Designing a nanobody against a bacterial dihydrodipicolinate synthase family protein

Target, a bacterial dihydrodipicolinate synthase family protein: MSEANQRRAGGRDPLFRGVGVALLTLFGSQGQVDAAATAEHAERLLAEGVRAILGVGTTGEAITLSEQERVDVLTALRNVVPAEVPLIAGTGAASAYQAERLTAAARDAGADAVLALSPPRSMDLQGYYERVAKAADGIPVLAYHFPAASSPGIDVDTLVGLPVHGVKDSSGEPARLLAILPRFDGDVFVGSAALLSYAGPLGCDGALLALANLEPRTCAAAFTGDAGAQLALADSHFAATRDFPRTLKRLLADRHGTSPASRL

Starting nanobody, numbered sequentially along its chain: QVQLVESGGGLVQPGGSLRLSCAASGFTFSDYRMSWVRQAPGEGFEWVSSINTDGETGDGDSAKGRFTTSRDDAKNTLYLQMSNLQPEDTGVYYCATIVIHDLEVAYGSWGQGTQVTVSS

In silico complex, binder last:
Amino acid sequence: MSEANQRRAGGRDPLFRGVGVALLTLFGSQGQVDAAATAEHAERLLAEGVRAILGVGTTGEAITLSEQERVDVLTALRNVVPAEVPLIAGTGAASAYQAERLTAAARDAGADAVLALSPPRSMDLQGYYERVAKAADGIPVLAYHFPAASSPGIDVDTLVGLPVHGVKDSSGEPARLLAILPRFDGDVFVGSAALLSYAGPLGCDGALLALANLEPRTCAAAFTGDAGAQLALADSHFAATRDFPRTLKRLLADRHGTSPASRL
Amino acid sequence: QVQLVESGGGLVQPGGSLRLSCAASGFTFSDYRMSWVRQAPGEGFEWVSSINTDGETGDGDSAKGRFTTSRDDAKNTLYLQMSNLQPEDTGVYYCATIVIHDLEVAYGSWGQGTQVTVSS
């Protein structure tokens, strides 16, 4: 057993354990941000046992949100997310300058942590995350590895040395989790709903999932290693991928009467 | 290799019109959702619009009522028809792919942009 694996197996206290939600941002019929409806949706998910709220992330259509709209959503979420559940804000950008601004604004709006997507083709991920960490001013920073959206992402050798408290891994690659867990001492959150029954038993601390907007209890069961729960997610998972986030919002609307509007 | 090349920018008087094009190559254009994004001098990126593979659009506040986004999949080209342009519309306009992977969404590939300048 590696020294890193032994350190990871000890009594760590991660930002959260279990399934958190990558929260949808709800819009009104004219496409305007509906921060109140977004917060109400988060309250419903909290009552269903989600362990963290990731607001204004990629699932939240952050690429369509202004800086003020992001603050408006986070402010509304802060009012409903209790102290024992972390409110995490998406703050990554193509430049460190913008990521710093978003991070400082999220901290000031009351976020408990930030999730910063790595910039595409960066020659200096260390410098990027140092600047984000400085702007975070003491709240945890999670690196965000999502190479399909921001190529090439964060290789494992680089990740191990970054000044971050953890990582969200949205690669969808089970072998990458095998590479990270023995070597990385920070929190490990999986972003892929298809990997839950593998990632949980393997030792990932949690998950941050778009599918938890619709199926929070089944996602939580799958993360414990329940193969039946993992298989039960299949129909919802593949339906949602075909026109994300529109199909997911429509399914949510059918169940709870929320707005199906999306900017994407 | 993926390439996106914007064109059609230029200098125009307030109230004028421009049509931007984005020529795409190196991927199956019809399979991708696309976006127009702009950057005013000294500011961050602002989402202008997006268009789905079926032609449905989402429009930002700056685009509503003035800009029309369309695509021609046979020509691998994305368009932005802009009307009633104002000085605050000045900036560099980019086209970008929208990538969806495992229930996540972000901008993928970007063009180099085309300059739009609105001044009297």

All structures and changes in binding described here are computed, not measured.

1. Problem: Would Y107L, in the binder's CDR3, be expected to strengthen its grip on the target? Solution: Yes, predicted binding improves, and this candidate becomes the current lead. Y107 rests against the target's helical residue I63 and hydrogen bonds to its backbone. Leucine gives up that bond but keeps the nonpolar contact. Elsewhere, the binder's R33 gains a salt bridge to the target's D243, while a few other contacts lapse. The inference is that a compact aliphatic side chain beside I63 is worth more than the tyrosine's hydrogen bond.

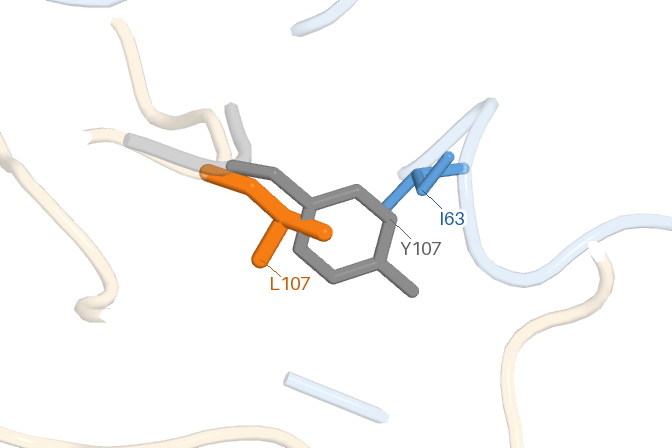
Y107L beside the target's I63, with the old side chain in gray, the new one in orange and target residues in blue. In every panel, a dashed line is a polar contact in that particular model; a bond that most other predictions lack is treated as absent in the text.

2. Problem: Is L103M, also in CDR3, likely to harm binding? Solution: No, it is likely neutral, and the current lead stays. The binder's L103 sits in a largely nonpolar pocket formed by the target's L211, H237, A240, T241 and F244. Methionine occupies the same pocket, reaching A210 and losing touch with T241. One hydrophobic side chain appears to stand in for another of similar size.

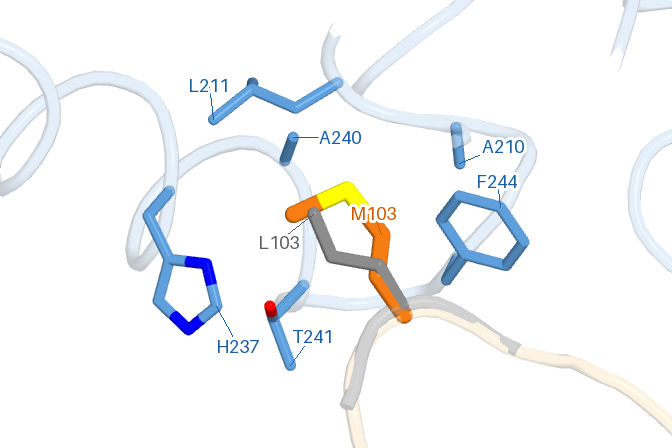
L103M with the target's A210, L211, H237, A240, T241 and F244.

3. Problem: Is predicted binding worse or better with V105K in CDR3? Solution: Far worse, and the replacement is dropped. In the current lead, V105 nestles against the target's F244 and L264, both hydrophobic loop residues. The lysine variant cannot be placed reliably on the target, so it offers no contacts to compare. A long, charged side chain probably fits poorly against this greasy patch.

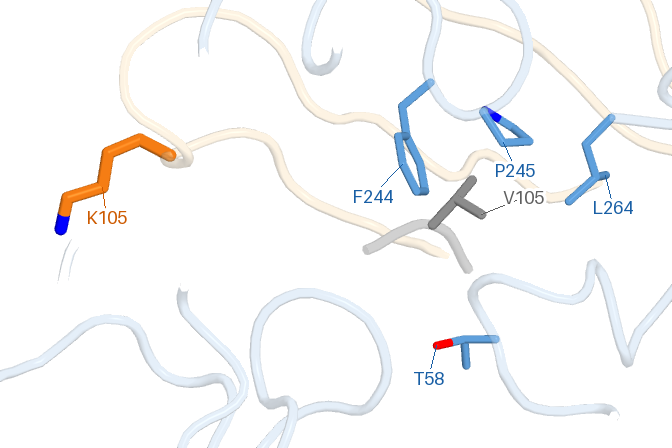
V105K, laid onto the earlier design's pose, with the target's T58, F244, P245 and L264.

4. Problem: Does pairing E56D in CDR2 with L103Y in CDR3 do anything to predicted binding? Solution: Yes, it weakens it, and neither replacement is kept. The shorter D56 preserves the salt bridge that E56 makes with the target's R246. Y103 keeps leucine's pocket contacts, extends to the target's A193 and A210, and hydrogen bonds to its H237 and T59. However, the binder's R33 loses its salt bridge to the target's D243, and the binder's E104 loses a hydrogen bond to T59. A bulky ring may shift the loop, but the decline cannot be assigned to either replacement alone.

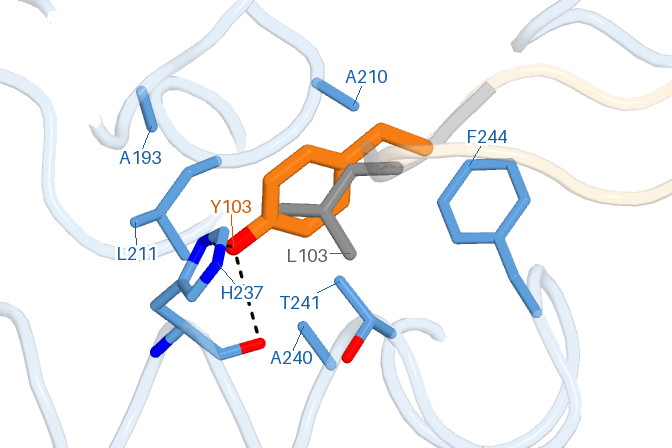
L103Y with the target's A193, A210, L211, H237, A240, T241 and F244.

5. Problem: Is the variant with E104Q and V105E, both in CDR3, predicted to strengthen or weaken binding? Solution: It is predicted to weaken it greatly, so the current lead stands. The binder's E104 forms a salt bridge with the target's K168 and hydrogen bonds to its T58, T59 and Y144. Glutamine removes the charge that the salt bridge needs, while E105 puts a charge where valine meets F244 and L264. No dependable model of the complex emerges, and either change could be responsible.

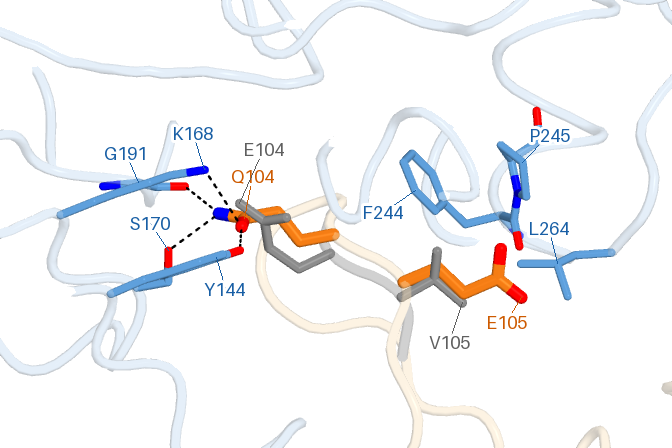
E104Q and V105E with the target's Y144, K168, S170, G191, F244, P245 and L264.

6. Problem: Could V105I cost the binder some of its predicted grip? Solution: No, the modelled grip tightens, and this candidate becomes the current lead. Isoleucine meets the target's F244 and L264 as valine does, with one more carbon to offer. Nearby, the binder's A106 gains contact with the target's F146, and the binder's E104 settles against Y144 while losing its hydrogen bonds to T58 and T59. Fuller coverage of the hydrophobic patch is a plausible reason for the gain, consistent with the poor showing of both variants charged at this position.

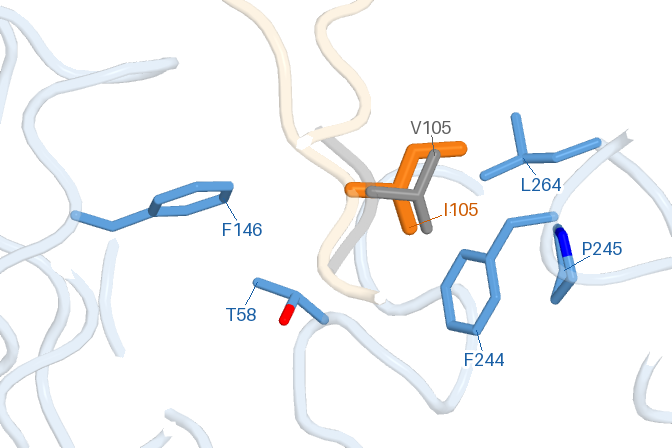
V105I with the target's T58, F146, F244, P245 and L264.

7. Problem: Would L103F together with E104K be expected to strengthen the binder's grip? Solution: No, the predicted grip is far weaker, and both are discarded. F103 retains leucine's pocket contacts and adds the target's A210 and a backbone hydrogen bond to its T59. K104 hydrogen bonds to the backbone of the target's G191, but forfeits glutamate's salt bridge to K168 and its hydrogen bonds to Y144 and S170. Bringing a positive charge toward the target's lysine is the likelier cause, although the phenylalanine is not tested separately.

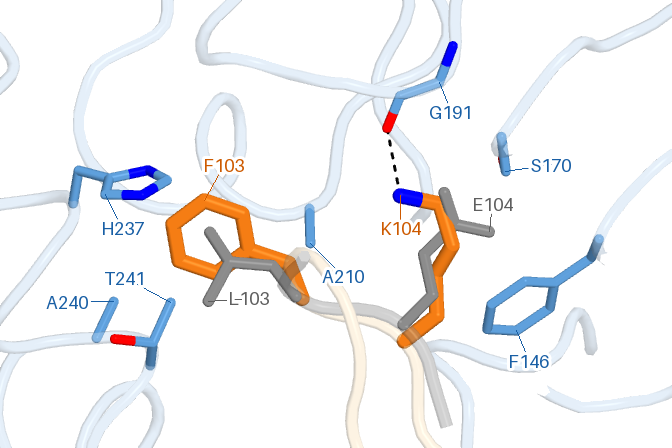
L103F and E104K with the target's F146, S170, G191, A210, H237, A240 and T241.

8. Problem: Is L103G likely to harm binding? Solution: Yes, it is likely very harmful, and leucine stays. With no side chain, G103 only grazes the target's T59, A210, T241 and F244, leaving the pocket essentially empty. The binder's E104 and A106 also lose their close fit against the target's Y144 and F146, respectively. This suggests that L103 both buries nonpolar surface and steadies the neighbouring part of CDR3.

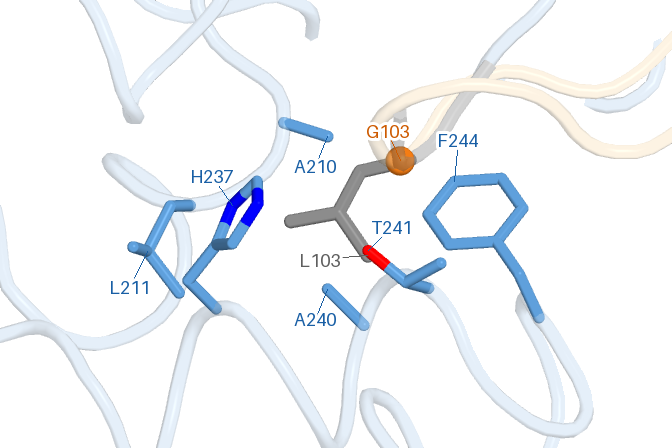
L103G with the target's A210, L211, H237, A240, T241 and F244.

9. Problem: Is predicted binding worse or better with N52I and G58S, both in CDR2? Solution: Better, and the pair is carried forward in the current lead. The binder's N52 and G58 hardly reach the target's R246 and R263, respectively. Now I52 lies against R246, whose side chain has a nonpolar stem, and S58 contacts R263 and hydrogen bonds to its backbone. The binder's I98 also picks up the target's L264. Both replacements seem to close gaps, but their separate contributions are unknown.

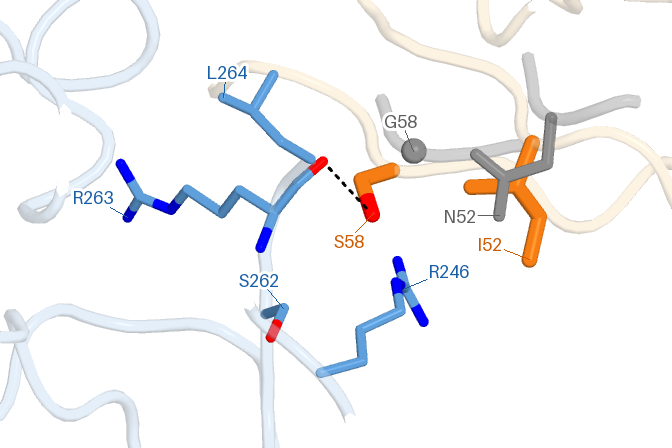
G58S and N52I with the target's R246, S262, R263 and L264.

10. Problem: Does L107F do anything to predicted binding? Solution: Yes, it weakens it, so leucine is retained. Phenylalanine still touches the target's I63, but the binder's framework residues W47 and W110 lose their contacts with the target's I63 and A94, respectively. A new hydrogen bond from the binder's K64 to the backbone of the target's Q30 apparently does not compensate. The rigid ring may keep the framework from seating closely.

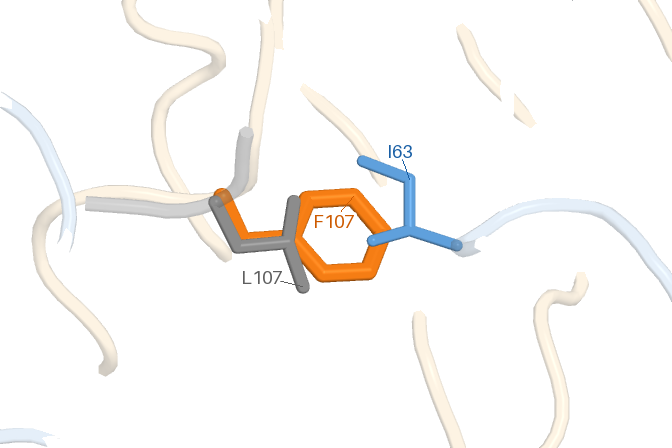
L107F beside the target's I63.

11. Problem: Is the variant with I105V and L107Y, which restores both starting residues, predicted to strengthen or weaken binding? Solution: It is predicted to weaken it sharply, and the current lead is unchanged. V105 still meets the target's F244 and L264, and Y107 regains its hydrogen bond to the backbone of I63. Yet the binder's W47 comes away from I63, and its A106 trades the target's F146 for A149. The result agrees with the earlier single replacements, which favor isoleucine at 105 and leucine at 107.

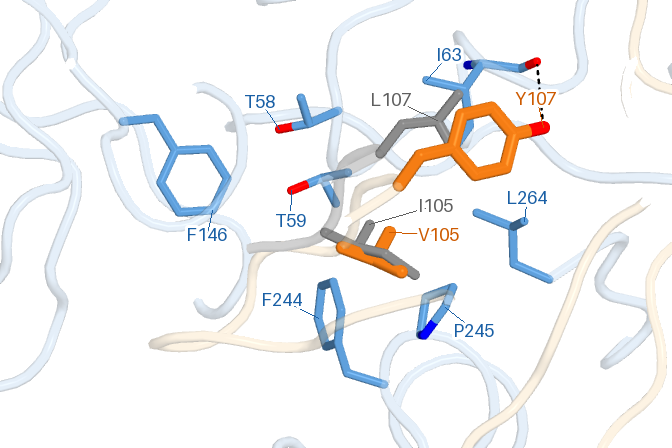
I105V and L107Y with the target's T58, T59, I63, F146, F244, P245 and L264.

12. Problem: Could L107I cost the binder some of its predicted grip? Solution: No, the modelled grip stays about the same, and the current lead keeps leucine. Isoleucine holds the contact with the target's I63. The binder's V99 and A106 gain contacts with the target's A148 and T58, respectively, without a clear benefit. The position seems to accept either branched aliphatic side chain more readily than an aromatic one.

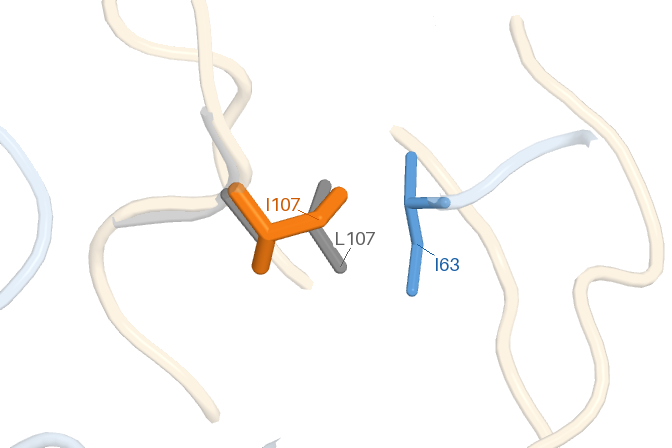
L107I beside the target's I63.

13. Problem: Would G108D, in CDR3, be expected to strengthen the binder's grip? Solution: No, the predicted grip weakens, and glycine remains. G108 only brushes the target's A149, and aspartate makes equally marginal contact with A148 and A149, finding no partner for its charge. The binder's A106 and W110 lose contact with the target's F146 and A94, respectively. The contacts at 108 explain little, though the loop may need glycine's flexibility or small size.

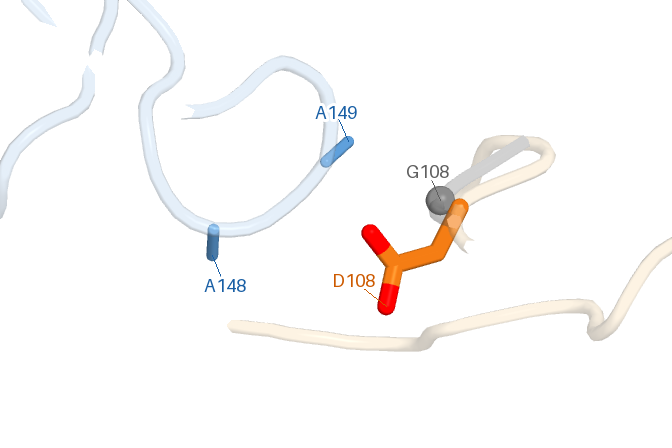
G108D with the target's A148 and A149.

14. Problem: Is L103K combined with G108P likely to harm binding? Solution: Yes, it is likely very harmful, and neither is adopted. The complex cannot be modelled with confidence, so the new contacts are unknown. Lysine would bring a charge into the largely nonpolar pocket that L103 fills, and proline would stiffen the backbone where G108 skims the target's A149. Either could disrupt CDR3.

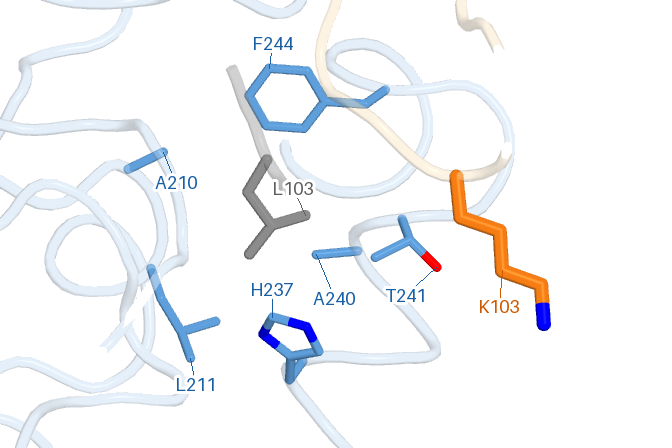
L103K, laid onto the earlier design's pose, with the target's A210, L211, H237, A240, T241 and F244.

The best design overall is candidate 9, which carries N52I, G58S, V105I and Y107L. It has a confidently modelled interface and is predicted to bind far better than the starting nanobody.

Final sequence: QVQLVESGGGLVQPGGSLRLSCAASGFTFSDYRMSWVRQAPGEGFEWVSSIITDGETSDGDSAKGRFTTSRDDAKNTLYLQMSNLQPEDTGVYYCATIVIHDLEIALGSWGQGTQVTVSS

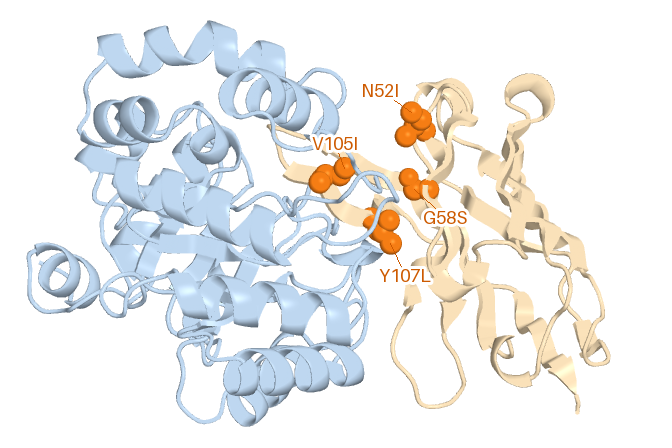
The whole final complex, with the target in pale blue, the binder in pale orange and side chains that differ from the start as orange spheres.

For this target, the predictions favor a CDR3 that sets an acidic residue among well-fitted hydrophobic ones. Binder position 103 does best with leucine or methionine in the pocket around the target's L211, H237 and F244. Glutamate at 104 complements the target's K168 and Y144, although it is only ever replaced alongside another residue. Isoleucine at 105 covers F244 and L264, leucine or isoleucine at 107 suits I63, and glycine is preferred at 108. In CDR2, I52 and S58 are favored as a pair against the target's R246 and R263, with E56 supplying a salt bridge to R246. The binder's R33, W47 and W110 support the modelled interface but are never varied.

The predictions disfavor emptying the pocket at 103, placing a charge at 105, an aromatic ring at 107 or aspartate at 108. Combinations that put a ring or lysine at 103, remove the acid at 104 or introduce proline at 108 also fare poorly, even when they add contacts.